# Fitting a nanobody to the surface of SarZ

The target is SarZ, a helix-turn-helix transcriptional regulator from an unclassified Veillonella. The sequence shown may be one domain of it.

Target sequence: MKKEKLKVEQEIGFPLYAAAKEALRACQPELSELGITYTQYLAMSVIWEYKEANLKMIGERIYLDSGTLTPLLRKLEKKGLIIRERFKQDERSMMITLTTKGKSLEKKVRHIPKLIETKLGLSQEELQLLQNLLWKVLHNVKG

Starting nanobody: DVQLQASGGGSVQAGGSLRLSCVASQNISRFTRLGWYRQVPGSQRERVALIYDDEIIYAGSVEGRFTISRDNAKNSIYLQMNNLKPEDSAVYYCRAAGDKAYWGQGTQVTVSS

Predicted structure:
Amino acid sequence: MKKEKLKVEQEIGFPLYAAAKEALRACQPELSELGITYTQYLAMSVIWEYKEANLKMIGERIYLDSGTLTPLLRKLEKKGLIIRERFKQDERSMMITLTTKGKSLEKKVRHIPKLIETKLGLSQEELQLLQNLLWKVLHNVKG
Amino acid sequence: DVQLQASGGGSVQAGGSLRLSCVASQNISRFTRLGWYRQVPGSQRERVALIYDDEIIYAGSVEGRFTISRDNAKNSIYLQMNNLKPEDSAVYYCRAAGDKAYWGQGTQVTVSS
């Protein structure tokens, strides 16, 4: 039943990768029914909070570069969730705002954070410790 | 398919007032976002005031001095600008958004010291 651990399984990188992947799988069915991916949900979460955003603001908050983020936002626009606009006087910036449909989606995903939390199966104290450690790690690797 | 006509700009001394108007060609109650933006040449267009359904949001630099309002019967959006400062000089644009966004053509506000 239980096999000996592979060498890679004994390294810290493996549980970091696997735990994140499997925990996020819990919300995949519900997000798919709403027609968005988890990464699209993250981008939308930034836009919901700021009500108006640009490419730089979103990319910095969710750790995506412009090459990844631009096609993601194009898909959100095609789904009728956001509006992307450039102005002739300021072609260096893109303004991203919500459509009516995009605004209304926020309440349909309000339970996603709790769904993920429940999947982790940790006590409140363990969740707080894990969150603190994850943010510490992220801060250290990004400098 | 929706036209927004902005007006009410002009030149005024610091401390003065202006009222901007924006008339829509269609019923503005269909839009979830109604707002005023401004732009100085060489800078990014910035949000000045926004009606977001029932919530009203102002830029910190204009809070307490500017008031956004709407009149659904007249399909109009207004910006009352009091205690104007030279820093408020810009082209002001109205915006209405629902499934799509529509912009007015802009109206120049110039505040002299």
């Amino acid at each position: 039943m239980k096999k000996e651990k592979l060498k890679v399984e004994q390294e810290i990188g493996f549980p970091l990768y696997a735990a994140a992947k499997e925990a996020l799988r819990a919300c995949q069915p519900e997000l798919s029914e709403l027609g968005i991916t988890y990464t699209q949900y993250l981008a939308m979460s930034v836009i919901w909070e700021y009500k108006e955003a640009n490419l730089k603001m979103i990319g910095e908050r969710i750790y995506l570069d412009s090459g990844t983020l631009t096609p993601l936002l194009r898909k959100l626009e095609k789904k009728g969730l956001i509006i992307r606009e450039r102005f002739k006087q300021d072609e260096r910036s893109m303004m991203i705002t919500l459509t009516t449909k995009g605004k209304s989606l926020e309440k349909k995903v309000r339970h996603i954070p709790k769904l993920i939390e429940t999947k982790l199966g940790l006590s409140q104290e363990e969740l707080q410790l894990l969150q603190n450690l994850l943010w510490k790690v992220l801060h250290n690797v990004k400098g | 398919d929706v036209q927004l006509q902005a007006s009410g700009g002009g030149s005024v001394q610091a401390g003065g007032s202006l009222r901007l108007s924006c008339v829509a060609s269609q019923n503005i109650s269909r839009f979830t976002r109604l707002g005023w933006y401004r732009q100085v040449p060489g800078s990014q267009r910035e949000r000045v005031a926004l009606i977001y359904d029932d919530e009203i949001i102002y830029a910190g630099s204009v809070e307490g001095r500017f008031t956004i309002s709407r009149d659904n019967a007249k399909n109009s959006i207004y910006l009352q600008m009091n205690n104007l400062k030279p820093e408020d000089s810009a082209v002001y644009y109205c915006r209405a958004a629902g499934d799509k966004a529509y912009w007015g053509q802009g109206t120049q506000v110039t505040v002299s010291s």

The site on SarZ combines strand residues (Ile83, Glu85, Met95, Thr97, Leu98), helix residues (Tyr50, Thr100, Lys103) and loop residues (Lys51, Glu52, Phe87, Ser93, Thr99). Numbering runs sequentially along each chain and follows no antibody scheme. All structures and binding outcomes here are computed, not measured.

The nanobody starts out using its three binding loops, CDR1 to CDR3, along with framework residues Tyr37, Gln44, Arg45, Arg47 and Trp103. Each variant changes the working design, meaning the best nanobody so far, and is compared with it.

## The loops facing target Ile83, Thr100 and Lys103

Q: Is predicted binding better after changing Thr32 to Met and Ala101 to Leu?

A: No, it is predicted to be far worse. In the starting design, Thr32 of CDR1 hydrogen-bonds to and rests against target Thr100, while Ala101 of CDR3 sits against target Ile83. The variant has no reliable bound arrangement. Either larger side chain may crowd the interface, but their effects cannot be separated.

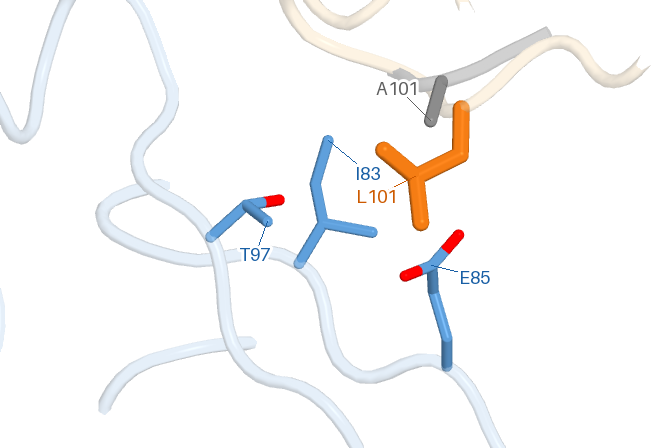
Ala101 to Leu near target Ile83, Glu85 and Thr97, with the old side chain gray, the new one orange and target residues blue. Dashes in these pictures mark polar contacts in a single prediction; the text follows the consensus of the predictions, so the two can differ.

Q: Which binds more strongly, the Thr32 to Val variant or the working design?

A: The variant is predicted to be stronger, and it becomes the working design. Valine has nearly threonine's shape, with a methyl in place of the hydroxyl. It gives up the hydrogen bond, stays against target Thr100 and also reaches target Lys103. Nonpolar contact, perhaps with the lysine's carbon chain, seems worth more here than that bond.

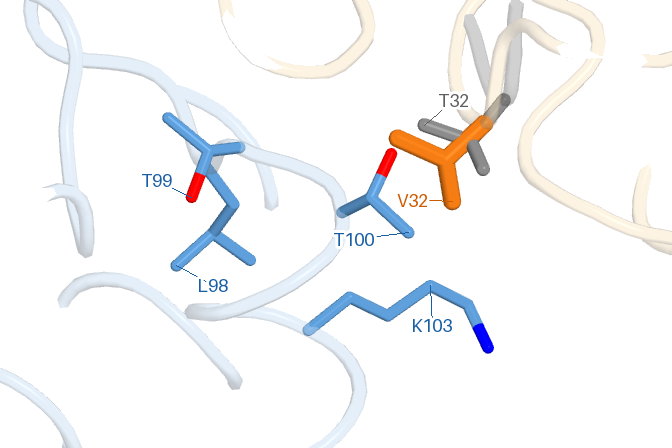
Thr32 to Val beside target Leu98, Thr99, Thr100 and Lys103.

Q: If a variant with Tyr52 to Glu and Arg95 to His were built, would it beat the working design?

A: Probably not; it is predicted to fall far short. Tyr52 in CDR2 lies against target Lys51 and Lys103. Arg95 in CDR3 forms a salt bridge with target Glu85, hydrogen-bonds to target Thr97 and lies across target Met95 and Thr97. The variant cannot be placed with confidence. Glutamate's charge suits lysines, but it lacks the broad ring, and histidine is shorter than arginine and mostly neutral. Either loss could be responsible.

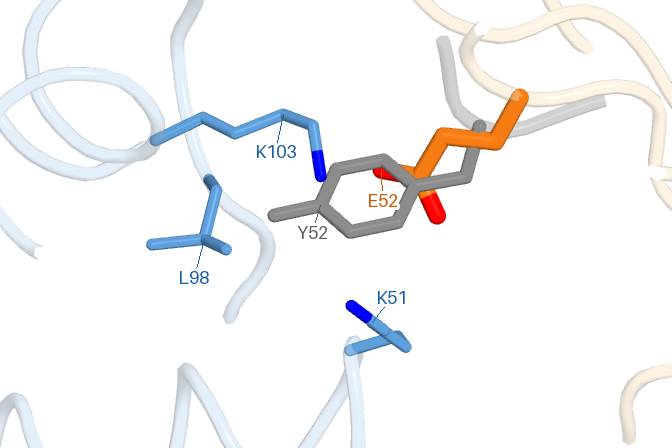
Tyr52 to Glu with target Lys51, Leu98 and Lys103.

Q: Does Gly98 to Leu make the nanobody less sticky toward the target?

A: Yes, it is modelled as less sticky. This CDR3 position makes a backbone-to-backbone hydrogen bond with target Thr100, which leucine keeps without adding any contact. The contacts do not explain the decline, though a bulky side chain may strain the loop.

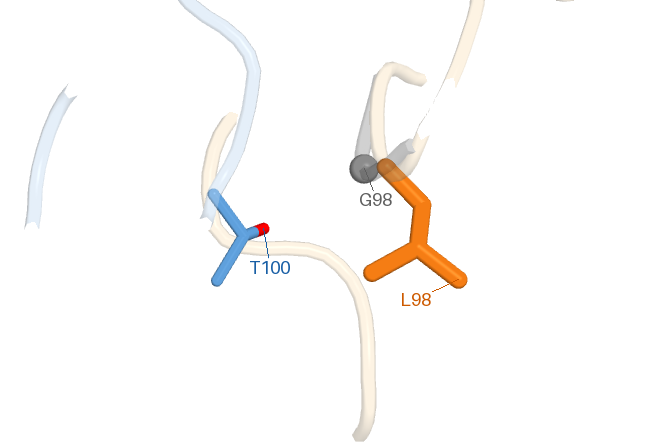
Gly98 to Leu next to target Thr100.

Q: Does binding improve after Asp53 to Ala?

A: No, the prediction is far worse. Asp53 in CDR2 leans on target Lys103 and forms a salt bridge with it. Alanine has neither the charge nor the reach, and no dependable complex emerges. Since this change comes alone, it suggests that the charge pair anchors the interface.

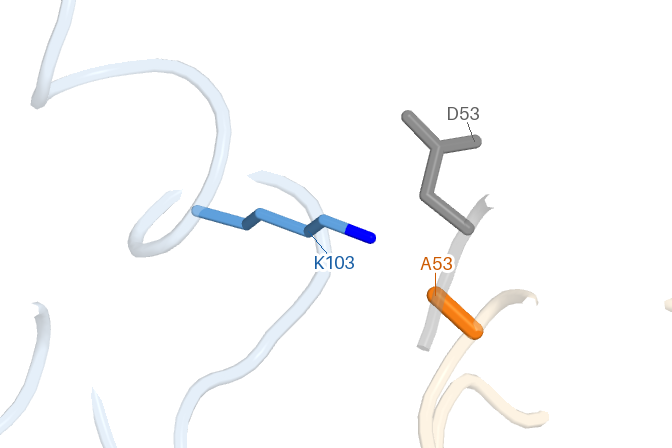
Asp53 to Ala opposite target Lys103.

Q: Between the working design and a variant with Asp53 to Gln and Ala97 to Trp, which binds more strongly?

A: The working design does, by a large predicted margin. Glutamine removes the charge that pairs with target Lys103, and tryptophan puts a large ring where Ala97 of CDR3 only grazes target Ile83. How the variant would sit is uncertain. Losing Asp53 could be enough, so this says little about the tryptophan.

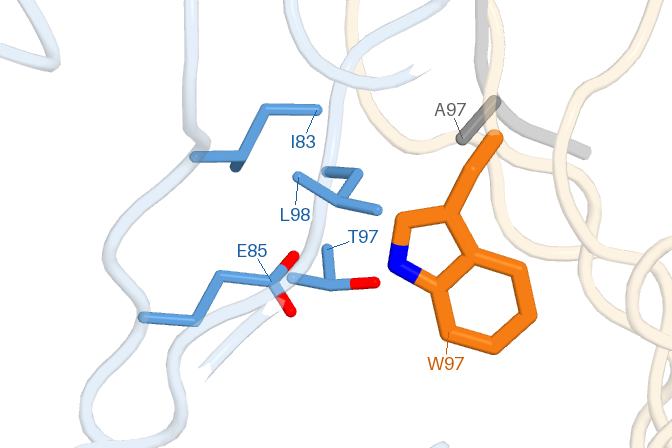
Ala97 to Trp among target Ile83, Glu85, Thr97 and Leu98.

Q: Would a nanobody built with Val32 to Ser and Gly98 to Tyr outdo the working design?

A: Probably not; its computed binding is far weaker. Val32 fits against target Thr100 and Lys103, whereas serine only brushes the threonine. Tyr98 keeps the backbone bond to target Thr100 and adds packing there. Nearby, the nanobody's Arg33 loses its salt bridge to target Glu52 and moves its hydrogen bond from the backbone of target Lys51 to that of target Leu98. Lost packing, added bulk and this rearrangement may all contribute.

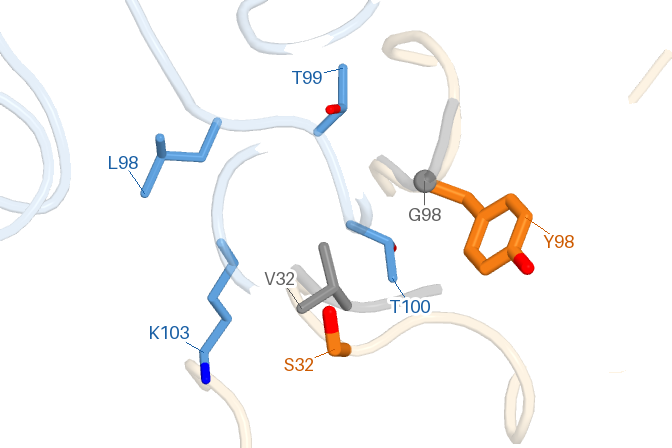
Gly98 to Tyr and Val32 to Ser with target Leu98, Thr99, Thr100 and Lys103.

Q: With Ala97 to Leu, does the nanobody hold the target less tightly?

A: Yes, much less tightly in the prediction. Leucine turns a glancing touch on target Ile83 into real packing. However, the nanobody's Arg33, Gln44 and Arg95 lose their packing against target Thr97, Ser93 and Met95, respectively. The extra bulk plausibly shifts the whole nanobody, so that a local gain costs contact elsewhere.

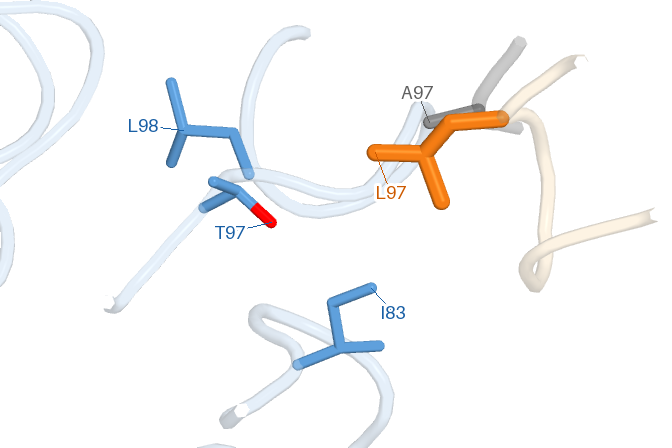
Ala97 to Leu near target Ile83, Thr97 and Leu98.

Q: Is binding better after Ala101 to His?

A: No, it is expected to be far worse. Alanine's methyl rests on target Ile83, and with histidine the nanobody finds no convincing placement. Together with the earlier variant containing Leu101, this suggests there is room here for only a small side chain.

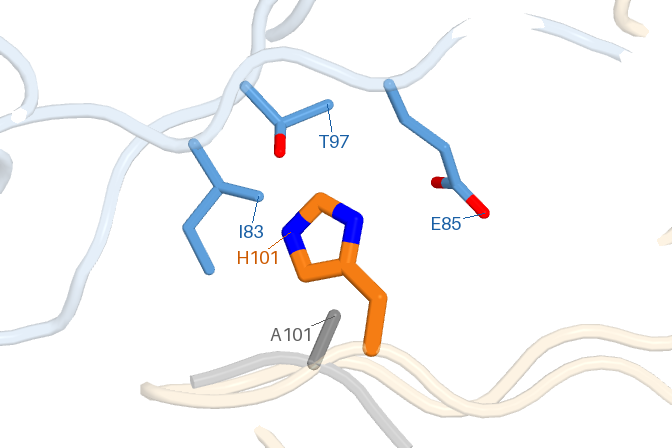
Ala101 to His beside target Ile83, Glu85 and Thr97.

## Target Lys103 and the rim of the site

Q: How does a variant with Val32 to Ala and Asp53 to Tyr rank against the working design?

A: The working design is predicted to bind far more strongly. Both original residues meet target Lys103, and Val32 also touches target Thr100. Alanine offers less nonpolar surface, tyrosine cannot supply the salt bridge, and the bound structure becomes uncertain. The result fits a need for Asp53 without isolating either change.

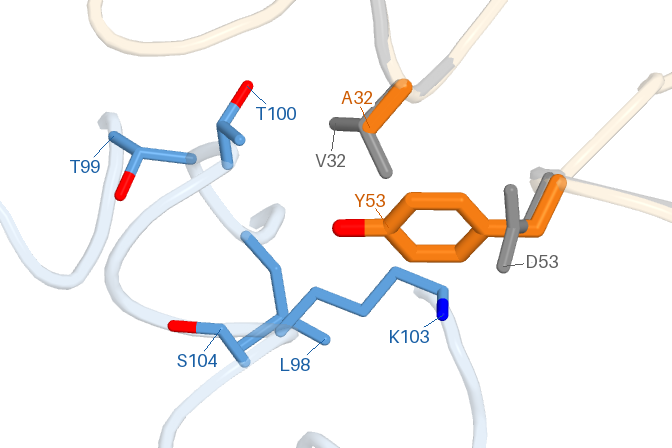
Val32 to Ala and Asp53 to Tyr, overlaid on the working design's pose, near target Leu98, Thr100, Lys103 and Ser104.

Q: Suppose Glu55 to Gly and Asp99 to His were made together: would that beat the working design?

A: Probably not; modelled binding drops steeply. Glu55 of CDR2 only skims target Lys51, and Asp99 of CDR3 only skims target Thr99 and Thr100, yet the variant has no trustworthy placement. Such light contacts do not explain the loss. Loop shape, or negative charge near a lysine-rich surface, may matter.

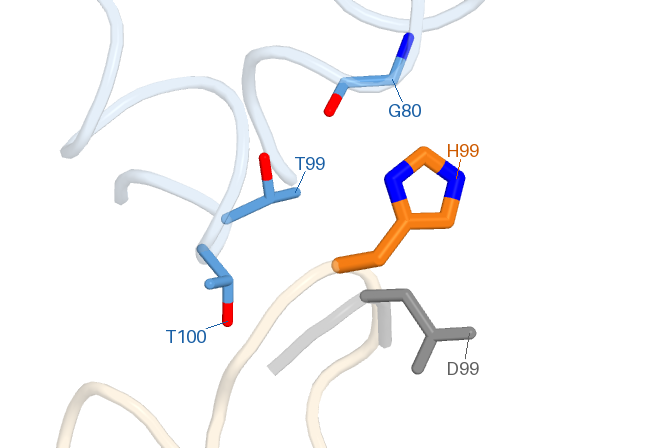
Asp99 to His, overlaid on the working design's pose, with target Gly80, Thr99 and Thr100.

Q: Does Val32 to Gln leave the nanobody less sticky?

A: Yes, it is predicted to be far less sticky. Glutamine still meets target Thr100 and Lys103, but the nanobody's Asp53 loses its packing against that lysine. A longer, polar side chain may disturb this neighbor, which supports a preference for compact, nonpolar valine.

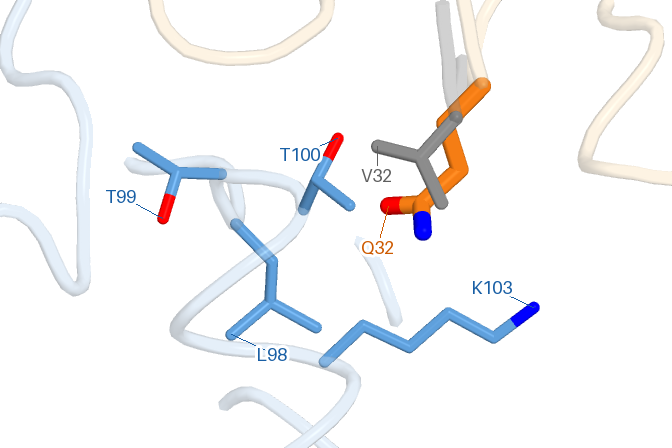
Val32 to Gln beside target Leu98, Thr99, Thr100 and Lys103.

Q: Is binding improved by Asp53 to Asn together with Asp99 to Asn?

A: No, computed binding is far worse. Asp53 pairs with target Lys103, while Asp99 lightly touches target Thr99 and Thr100. Asparagine keeps roughly their size but removes their charge, and no reliable complex results. This points to charge as the important feature, though the share of each position is unknown.

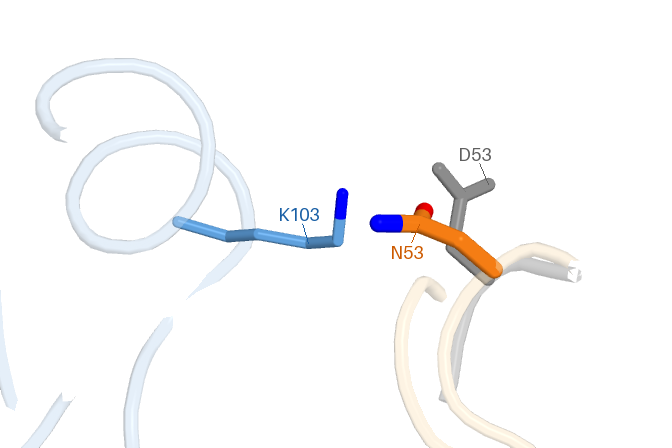
Asp53 to Asn, overlaid on the working design's pose, opposite target Lys103.

## The edges at target Lys51 and Thr100

Q: Which is the stronger binder, the working design or a variant with Ile57 to Leu and Gly98 to Thr?

A: The working design is predicted to be much stronger. Leu57 in CDR2 rests against target Lys51 as isoleucine does, and Thr98 keeps the backbone bond to target Thr100, so the contacts leave the drop unexplained. One possibility is that threonine, which branches close to the backbone, suits this loop poorly.

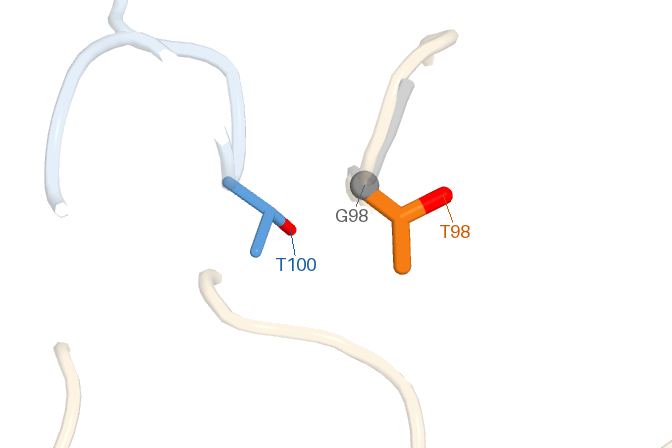
Gly98 to Thr next to target Thr100.

Q: If built, would a variant with Arg33 to Asp and Gly98 to Ala beat the working design?

A: Most likely yes, according to the prediction, and both changes join Val32 in the working design. Arg33 in CDR1 hydrogen-bonds to the backbone of target Lys51, pairs with target Glu52 and lies against target Thr97, whereas Asp33 makes no lasting target contact. Ala98 keeps the backbone bond to target Thr100. Meanwhile, the nanobody's Leu50 takes over from Ile57 in packing against target Lys51.

The contacts alone do not account for the gain. A less positive nanobody may suit the nearby target lysines, or alanine may steady the loop without crowding it. Neither change can be credited separately.

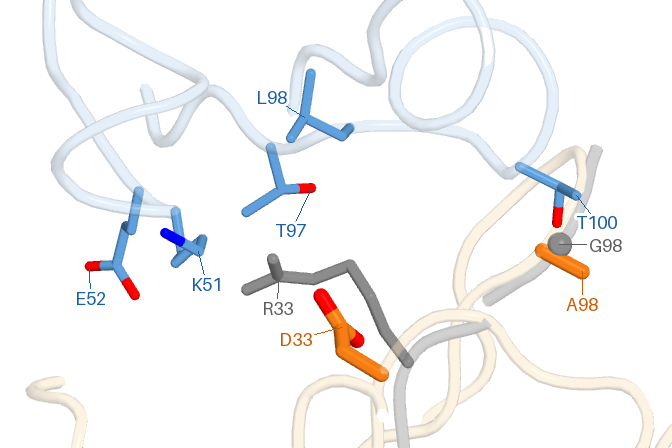
Gly98 to Ala and Arg33 to Asp with target Lys51, Glu52, Thr97, Leu98 and Thr100.

Q: Does Asp99 to Phe loosen the nanobody's hold on the target?

A: Yes, the predicted hold is far weaker. Asp99 now has only faint contact with target Ile83 and Thr99, but with phenylalanine the nanobody has no well-defined position. Direct contacts offer little explanation. The aspartate may support the loop or supply useful charge, consistent with the variants containing His99 and Asn99.

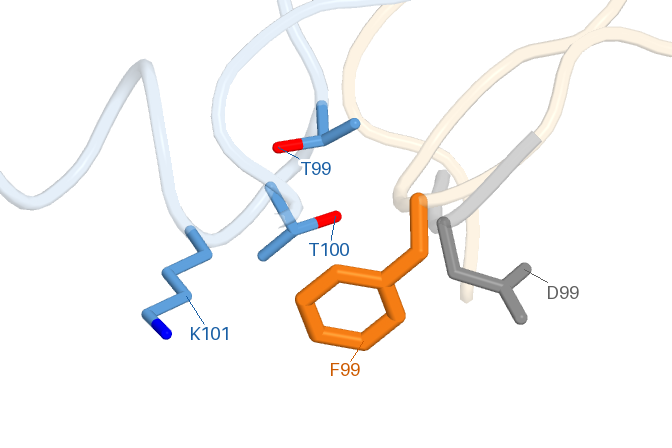
Asp99 to Phe, overlaid on the working design's pose, near target Thr99, Thr100 and Lys101.

Q: Is binding better after Ile57 to Leu alone?

A: No, predicted binding is about the same, so the working design keeps Ile57. Leucine firms up a marginal contact with target Lys51, to no clear benefit. This casts suspicion on Thr98 in the earlier pairing, although the working design has changed since then.

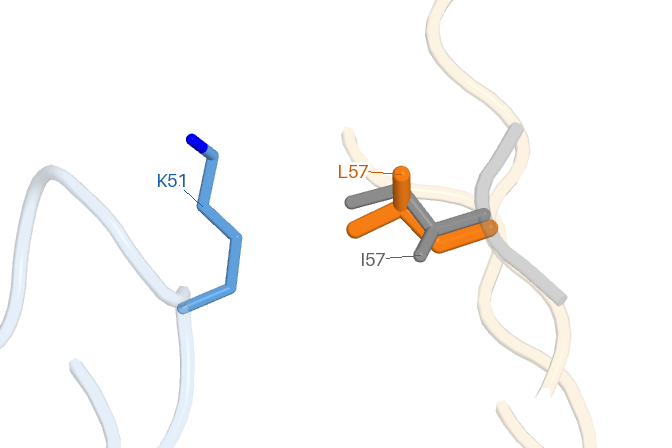
Ile57 to Leu beside target Lys51.

## The whole interface

The best design overall carries Thr32 to Val, Arg33 to Asp and Gly98 to Ala. It is predicted to bind far better than the starting nanobody, and its interface is modelled with confidence.

Final nanobody: DVQLQASGGGSVQAGGSLRLSCVASQNISRFVDLGWYRQVPGSQRERVALIYDDEIIYAGSVEGRFTISRDNAKNSIYLQMNNLKPEDSAVYYCRAAADKAYWGQGTQVTVSS

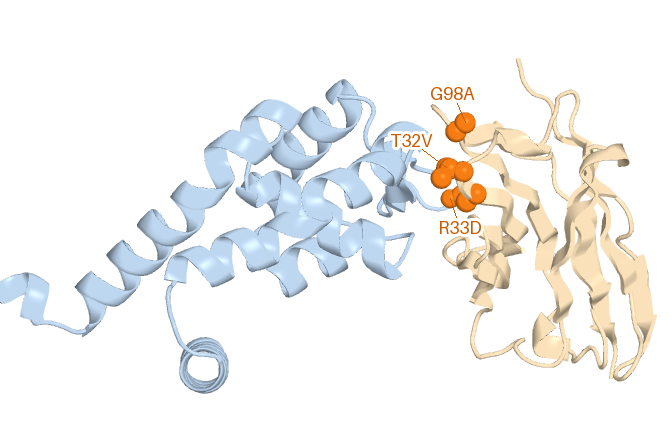
The final complex, with the target pale blue, the nanobody pale orange and the side chains that differ from the start as orange spheres.

The predictions favor a binder that surrounds target Lys103 with a compact nonpolar side chain at 32 and a negative charge at 53. The ring of Tyr52 joins them, lying against target Lys51, Leu98 and Lys103. On the strands, the long, positive Arg95 pairs with target Glu85 and spans target Met95 and Thr97. Both look worth keeping, though they are only changed together.

The framework carries much of the remaining interface, and no variant tests it. Trp103 hydrogen-bonds to target Glu85 and covers target Phe87 and Met95. Tyr37 bonds to target Glu52, and Arg47 to the backbone of target Tyr50, while Gln44 and Arg45 rest on target Ser93 and Phe87, respectively.

In CDR3, the predictions favor small side chains: alanine at 97 and 101, near target Ile83, and glycine or alanine at 98, where the backbone bonds to target Thr100. Ala98 is favored in combination with Asp33, and Asp99 is best retained despite its light contact. Position 57 accepts isoleucine or leucine. The changes to avoid, by these predictions, are removing the charge at 53 or 99, placing a long polar side chain at 32, and adding bulk at 97, 98 or 101, even where it creates a new contact.